# Fitting a nanobody to ferrous iron transport protein A

This site on ferrous iron transport protein A poses a problem of mixed chemistry. Its strands and loops place tyrosines, aliphatic side chains and exposed backbone beside charged groups, so a binder must cover greasy surface without stranding polar atoms. All structures and binding effects here come from computation rather than measurement.

Target: MRRRHRGGRRGHQHGHGKARDLYGACVGKQYTVEEVPATALLSCLGICPKSVVRKKYCYRMGGPVLLQVGSREVAVGKDIASQIIVREV

Starting nanobody: QVQLQESGGGLVQAGGSLRLSCAASGSISSDVYMGWYRQAPGKQREFVAISGGTLIYVAGSVKGRFTISRDNAKNTVYLQMNSLEPEDTAVYYCNVPRGDGPYWGQGTQVTVSA

A model of the two together, with the target as the first chain:
């Protein structure tokens, strides 16, 4: 049985930006969270699908991402932040 | 403009403790984040810990052994290092990450002997 390559039609984009990982996302902007890692308990911090967060800073050289989530500041480590998928608001 | 002065480094046996201090001078708000990085011989500088406002975060590699704290009256951040291992040997740098550019201290040497 042979798997066929299908020419995928790109769906048209909805909203402003492309989905990307939170770690690589530009600092200083607001994002809507689209996906979170299944094993992370981020909901206690207010980070779940449809949440809006602002990426305030990235502490380079292995440091965390600093987020504003509502009225709270939250630090998320590099590995977890790389697994969070966001889209610019 | 911010000037940073680290102190408290030295030689310690494995399993021992040290407390590093970093005093900031110049115009600095109590809301400014202050933190620690380190650089072992032949390695890249790496994040250790940050404190500011209500935020405290410590790198996973030293979590449970290192604690960051701050005395806002003295504009000083501390790194309490417990259960030190030879792999913690490095120059430790104080850091203030700000929009007009990060500020760094000159570093303080920590050496952990087996």
């Amino acid at each position: 049985m042979r798997r066929r390559h299908r020419g995928g039609r790109r769906g048209h984009q909805h909203g402003h930006g492309k989905a990307r990982d939170l770690y690589g996302a530009c600092v200083g902007k607001q994002y809507t969270v689209e996906e979170v890692p299944a094993t992370a308990l981020l909901s206690c911090l207010g980070i779940c699908p449809k949440s809006v967060v602002r990426k305030k800073y990235c502490y380079r050289m292995g440091g965390p991402v600093l987020l504003q989530v509502g009225s709270r500041e939250v630090a998320v480590g590099k590995d977890i932040a790389s697994q969070i998928i966001v889209r610019e608001v | 403009q911010v000037q940073l002065q680290e102190s408290g480094g030295g030689l310690v046996q494995a399993g021992g403790s040290l407390r590093l201090s970093c005093a900031a001078s110049g115009s600095i708000s109590s809301d400014v984040y202050m933190g620690w990085y380190r650089q072992a011989p032949g390695k890249q500088r790496e994040f250790v810990a940050i404190s500011g406002g209500t935020l405290i975060y410590v790198a996973g590699s030293v979590k449970g052994r290192f604690t960051i704290s701050r005395d806002n009256a003295k504009n000083t951040v501390y790194l309490q290092m417990n259960s030190l291992e030879p792999e913690d040997t490095a120059v430790y740098y104080c850091n203030v990450p700000r929009g007009d550019g990060p500020y760094w201290g000159q570093g303080t040497q920590v050496t952990v002997s087996a």

Numbering is sequential along each chain, with no antibody scheme applied. Edits are always in the binder, and each mutant is built from and compared with the best design so far.

## 1. p.Ile50Val + p.Pro97Gly

Ile50 in CDR2 touches target Tyr59; Pro97 in CDR3 touches target Tyr57 and Tyr59. Are these edits expected to increase affinity?

Prediction: No; little change is expected, and neither is kept. Val50 still reaches target Tyr59, while Gly97 makes no lasting contact, suggesting that proline's packing is dispensable.

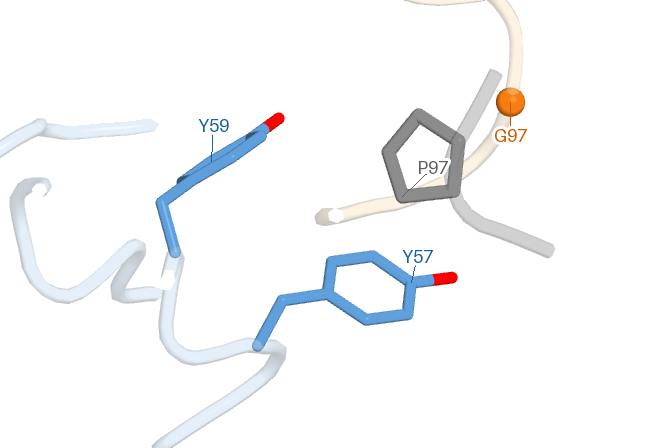
The p.Pro97Gly edit beside target Tyr57 and Tyr59, with the old side chain gray, the new orange and target residues blue. In every panel, a dashed line is a polar contact in that particular model; the text follows the consensus of the predictions, so the two can differ.

## 2. p.Tyr33Phe + p.Ile50Leu + p.Tyr57Lys + p.Pro97Thr

Tyr33 in CDR1 touches target Leu66 and hydrogen-bonds to Glu73. Binder Tyr57 in CDR2 covers target Pro64, Ala75 and Gly77, while Ile50 and Pro97 meet the target's tyrosines. Is binding better afterwards, or not?

Prediction: It is far worse, with no reliable binding arrangement. Removing Glu73's partner and putting charge on a nonpolar patch may both contribute.

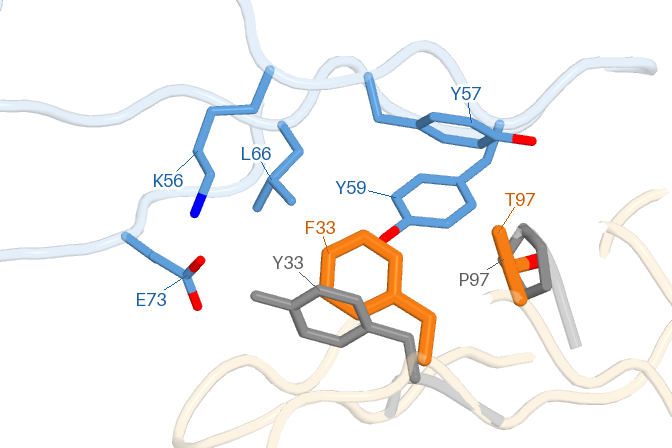
The p.Tyr33Phe and p.Pro97Thr edits, overlaid on the earlier pose, near target Tyr57, Tyr59, Leu66 and Glu73.

## 3. p.Val32Glu + p.Pro97Leu

Val32 in CDR1 has no stable target contact; Pro97 meets both target tyrosines. Should I expect a boost in binding?

Prediction: No, expect about the same. Glu32 stays out of contact, and Leu97 touches only target Tyr57, perhaps an even nonpolar trade. Neither is kept.

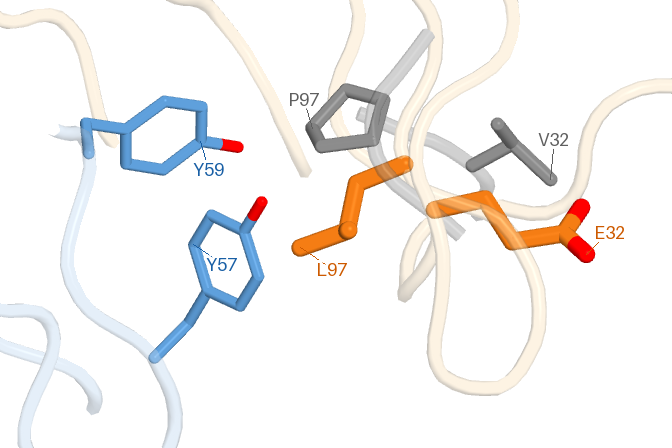
The p.Pro97Leu and p.Val32Glu edits with target Tyr57 and Tyr59.

## 4. p.Leu55Ile + p.Tyr57His + p.Pro97Arg

Leu55 in CDR2 rests on target Leu66 and Ala75, binder Tyr57 on the Pro64 patch, and Pro97 on the tyrosines. Do these edits favour binding or disfavour it?

Prediction: Neither, it seems, so the starting design stays. Ile55 adds target Glu73 and Val74, and Arg97 hydrogen-bonds to target Tyr59, but His57 misses target Gly77. Gains and losses may cancel.

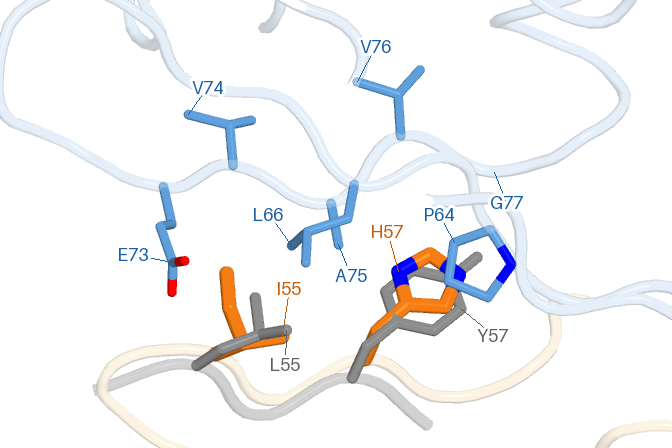
The p.Leu55Ile and p.Tyr57His edits beside target Pro64, Leu66 and Glu73 through Gly77.

## 5. p.Tyr33Leu + p.Ile50Glu + p.Leu55Ile + p.Pro97Trp

Tyr33 bonds to target Glu73, Leu55 touches target Leu66 and Ala75, and Ile50 and Pro97 share target Tyr59. Would the edited complex be more or less stable?

Prediction: Much less stable, with no dependable pose. Leucine cannot hydrogen-bond to Glu73, and glutamate may suit Tyr59's ring poorly.

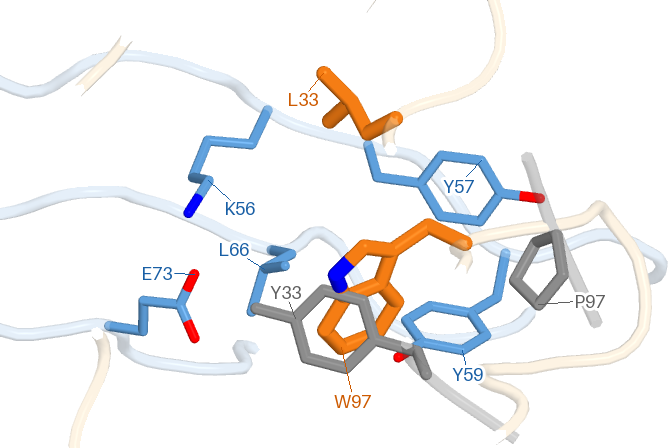
The p.Pro97Trp and p.Tyr33Leu edits with target Tyr57, Tyr59, Leu66 and Glu73.

## 6. p.Tyr33Lys + p.Tyr57Phe + p.Pro97Ser

Tyr33 meets target Leu66 and Glu73, binder Tyr57 covers the Pro64 patch, and Pro97 touches the tyrosines. Is affinity expected to increase?

Prediction: Yes, an increase is expected, and all three edits carry forward. Lys33 forms a salt bridge with target Glu73, Phe57 keeps the ring's contacts, and Ser97 only grazes the tyrosines. Charge pairing and a less polar ring are both plausible causes.

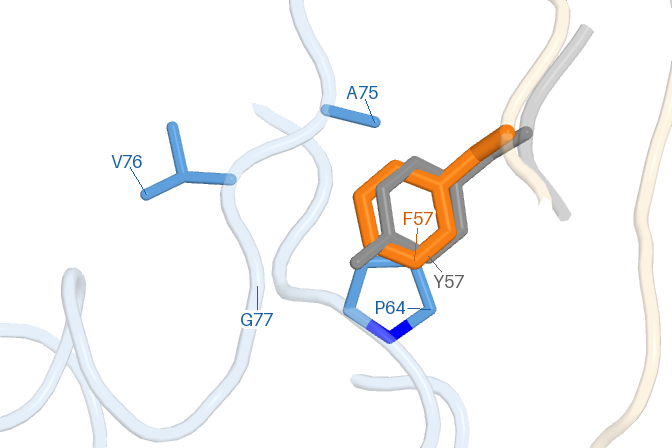
The p.Tyr57Phe edit against target Pro64, Ala75, Val76 and Gly77.

## 7. p.Gly53Arg + p.Phe57Tyr

Gly53 in CDR2 makes no lasting contact; Phe57 covers target Pro64, Ala75 and Gly77. Is binding better afterwards, or not?

Prediction: It is worse. Arg53 finds no partner, binder Tyr57 keeps the same contacts, and Lys33 now lies near target Lys56. The added hydroxyl or lost glycine flexibility could be responsible.

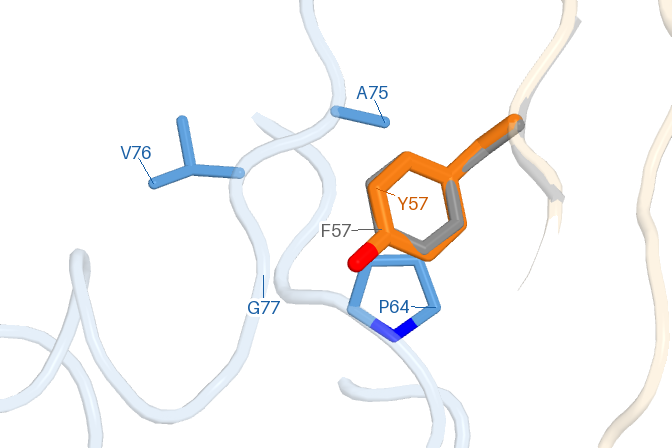
The p.Phe57Tyr edit against target Pro64, Ala75, Val76 and Gly77.

## 8. p.Lys33Tyr + p.Phe57Tyr + p.Ser97Leu + p.Asp100Gly

Lys33 pairs with target Glu73, and Phe57 covers the Pro64 patch. In CDR3, Ser97 grazes the tyrosines and Asp100 has no steady partner. Should I expect a boost?

Prediction: No, expect a decline. Leu97 reaches both target tyrosines, but Tyr33 trades the salt bridge for a hydrogen bond and binder Tyr57 misses target Gly77. These reversions probably outweigh the added packing.

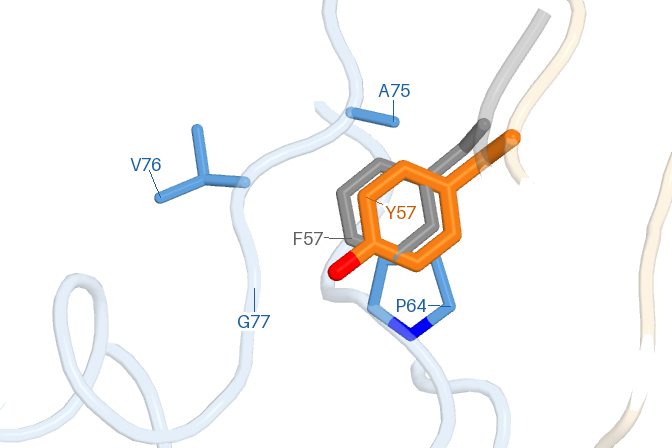
The p.Phe57Tyr edit beside target Pro64, Ala75, Val76 and Gly77.

## 9. p.Lys33Ile + p.Ile50Val + p.Leu55Tyr + p.Phe57Leu

Lys33 pairs with target Glu73, while Ile50, Leu55 and Phe57 cover target Tyr59, Leu66, Val74 and the Pro64 patch. Do these edits favour binding or disfavour it?

Prediction: They strongly disfavour it, leaving the pose uncertain. Losing both the positive charge and the ring at 57 is a plausible explanation.

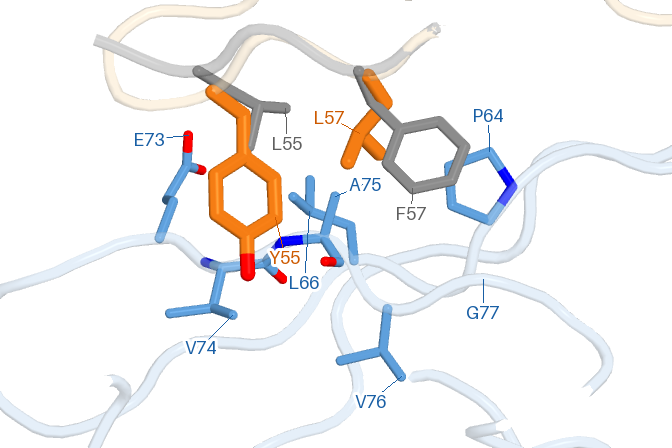
The p.Leu55Tyr and p.Phe57Leu edits, overlaid on the earlier pose, near target Pro64, Leu66 and Glu73 through Gly77.

## 10. p.Leu55Phe + p.Ser97Thr

Leu55 touches target Leu66, Val74 and Ala75; Ser97 grazes the tyrosines. Would the edited complex be more or less stable?

Prediction: More stable, and both edits carry forward. Phe55 exchanges target Val74 for Glu73, Thr97 settles against both tyrosines, and binder Tyr37 regains a hydrogen bond to target Arg60's backbone. Fuller packing may explain the gain, despite Lys33 approaching target Lys56.

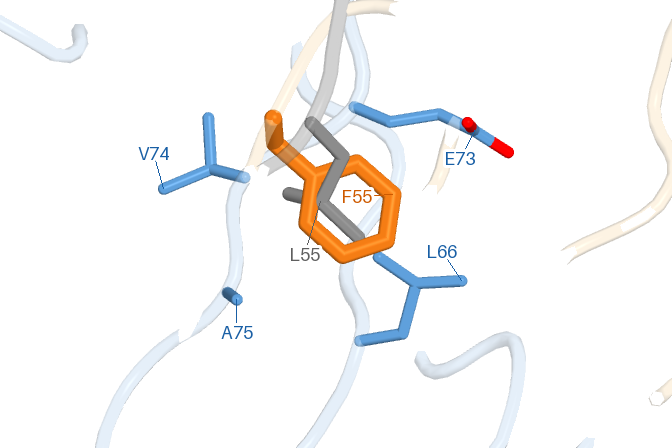
The p.Leu55Phe edit beside target Leu66, Glu73, Val74 and Ala75.

## 11. p.Lys33Arg + p.Ile50Arg + p.Phe55Val + p.Thr97Phe

Lys33 pairs with target Glu73, Phe55 covers target Leu66, Glu73 and Ala75, and Ile50 and Thr97 share target Tyr59. Is affinity expected to increase?

Prediction: No; a large decrease is expected, and no trustworthy pose emerges. Arg50 and Phe97 may crowd Tyr59, so Arg33 cannot be judged separately.

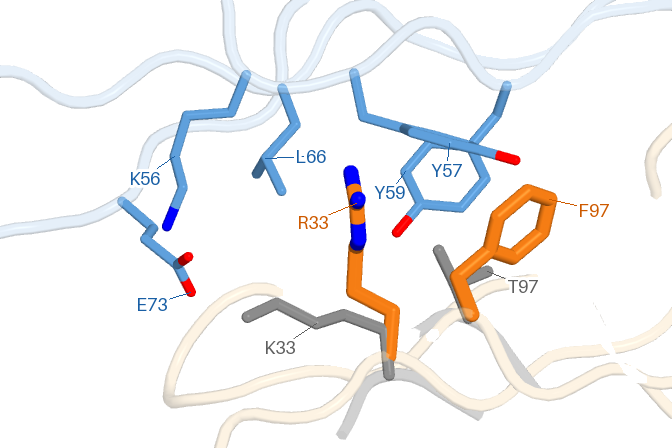
The p.Lys33Arg and p.Thr97Phe edits, overlaid on the earlier pose, near target Lys56, Tyr57, Tyr59 and Glu73.

## 12. p.Val32Glu + p.Phe55Leu + p.Thr97Leu + p.Pro102Leu

Val32 lacks a partner, Phe55 covers target Leu66, Glu73 and Ala75, Thr97 meets both tyrosines, and Pro102 in CDR3 brushes target Tyr57. Is binding better afterwards, or not?

Prediction: Better, yes, and all four carry forward. Leu97 and Leu102 each contact both tyrosines, plausibly burying more aromatic surface. Leu55 touches target Val74 and Ala75, Lys33 leaves target Lys56 and meets Leu66, and Glu32 has no steady contact.

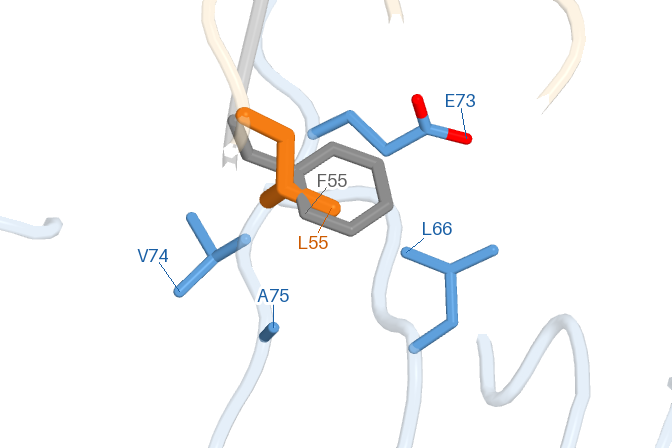
The p.Phe55Leu edit beside target Leu66, Glu73, Val74 and Ala75.

## 13. p.Phe57Ile + p.Gly101Tyr + p.Leu102Val

Phe57 covers the Pro64 patch, Gly101 in CDR3 brushes target Tyr57, and Leu102 meets both tyrosines. Should I expect a boost?

Prediction: No, expect a steep decline. Ile57 loses target Gly77, Val102 loses target Tyr59, and Tyr101 finds no partner. The smaller side chains apparently fall short.

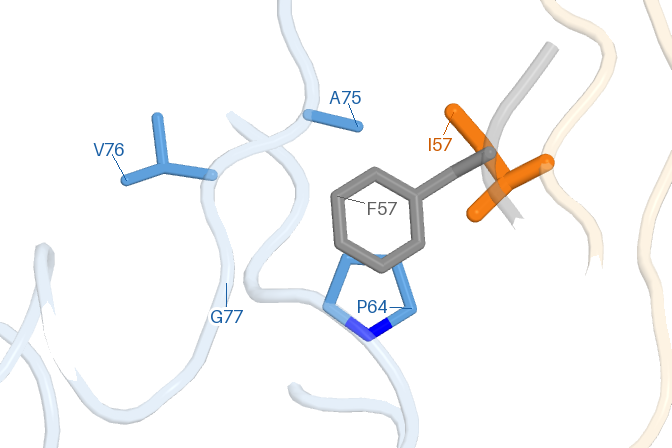
The p.Phe57Ile edit against target Pro64, Ala75, Val76 and Gly77.

## 14. p.Lys33Tyr + p.Leu97Pro + p.Gly101Asn

Lys33 meets target Leu66 and Glu73, Leu97 touches both tyrosines, and Gly101 brushes target Tyr57. Do these edits favour binding or disfavour it?

Prediction: They strongly disfavour it. Tyr33 adds target Tyr59 and hydrogen-bonds to Glu73, Pro97 retains both tyrosines, and Asn101 sits free. The missing salt bridge or a less flexible CDR3 may be the cost.

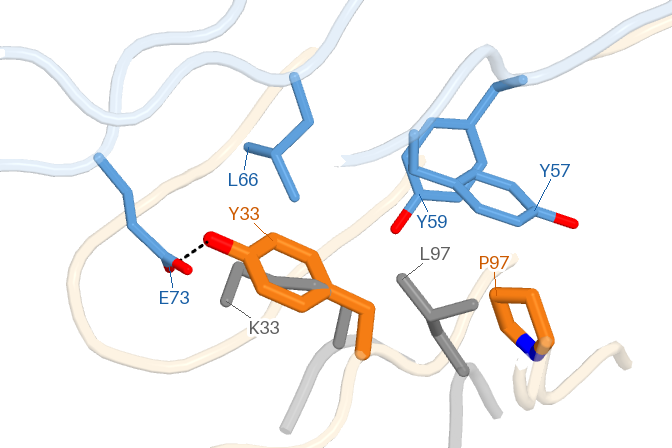
The p.Lys33Tyr and p.Leu97Pro edits with target Tyr57, Tyr59, Leu66 and Glu73.

## 15. p.Leu55Tyr + p.Phe57Leu + p.Leu102Phe

Leu55 touches target Val74 and Ala75, Phe57 the Pro64 patch, and Leu102 both tyrosines. Would the edited complex be more or less stable?

Prediction: Much less stable. Tyr55 hydrogen-bonds to target Glu73, but Leu57 loses target Gly77, Phe102 loses target Tyr57, and binder Phe47 leaves target Tyr59. The new bond seemingly cannot repay the lost packing.

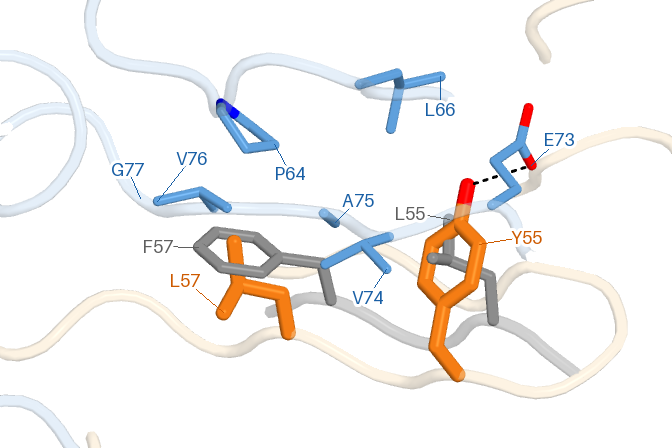
The p.Leu55Tyr and p.Phe57Leu edits beside target Pro64, Leu66 and Glu73 through Gly77.

## 16. p.Ile50Thr + p.Leu55Tyr + p.Leu97Tyr + p.Gly101Arg

Ile50, Leu97 and Gly101 meet the target's tyrosines, Gly101 only lightly; Leu55 touches target Val74 and Ala75. Is affinity expected to increase?

Prediction: No; a decrease is expected. Tyr55 bonds to target Glu73, Tyr97 exchanges target Tyr59 for Leu66, and Phe57 loses target Ala75. Thr50 and Arg101 keep their predecessors' contacts. Poorer nonpolar cover of Tyr59 may contribute.

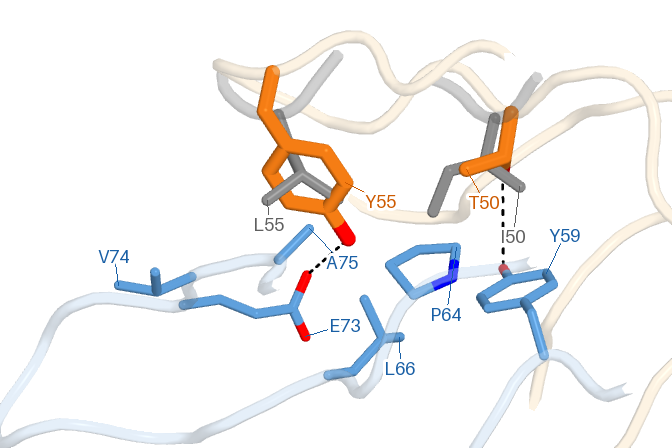
The p.Leu55Tyr and p.Ile50Thr edits with target Tyr59, Pro64, Leu66, Glu73, Val74 and Ala75.

## What this target wants

Mutant 12 is the best overall, predicted to bind far better than the start, with a confidently modelled interface. It carries p.Val32Glu + p.Tyr33Lys + p.Tyr57Phe + p.Pro97Leu + p.Pro102Leu.

Final nanobody: QVQLQESGGGLVQAGGSLRLSCAASGSISSDEKMGWYRQAPGKQREFVAISGGTLIFVAGSVKGRFTISRDNAKNTVYLQMNSLEPEDTAVYYCNVLRGDGLYWGQGTQVTVSA

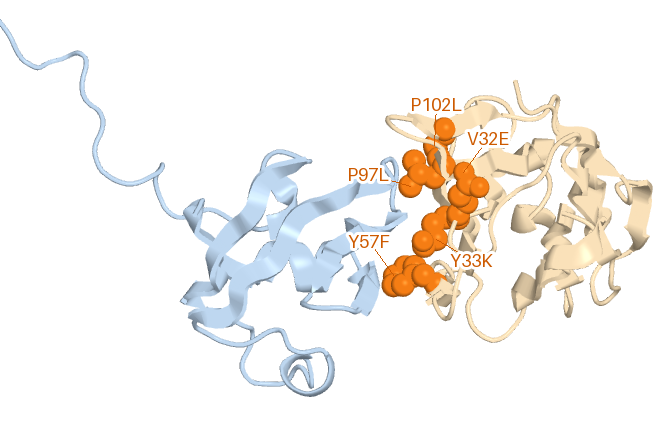
The final complex, target pale blue and binder pale orange, with side chains that differ from the start as orange spheres.

The predictions favour lysine at binder position 33 to pair with target Glu73, and phenylalanine at 57 to span target Pro64, Ala75 and Gly77. They favour aliphatic cover elsewhere: Ile50 on target Tyr59, Leu55 on target Val74 and Ala75, and Leu97 and Leu102 on both tyrosines, although 55 and 97 accept some variety. The unedited framework holds the target's loop, with Tyr37 bonding to Arg60's backbone, Phe47 to Met61's, and Gln44 touching Met61.

Every mutant with a nonpolar residue at 33, a charge at 50, a non-aromatic residue at 57, tyrosine at 55 or a replacement for Gly101 is predicted to bind worse. These are changes to avoid, with the caution that no edit was tested alone.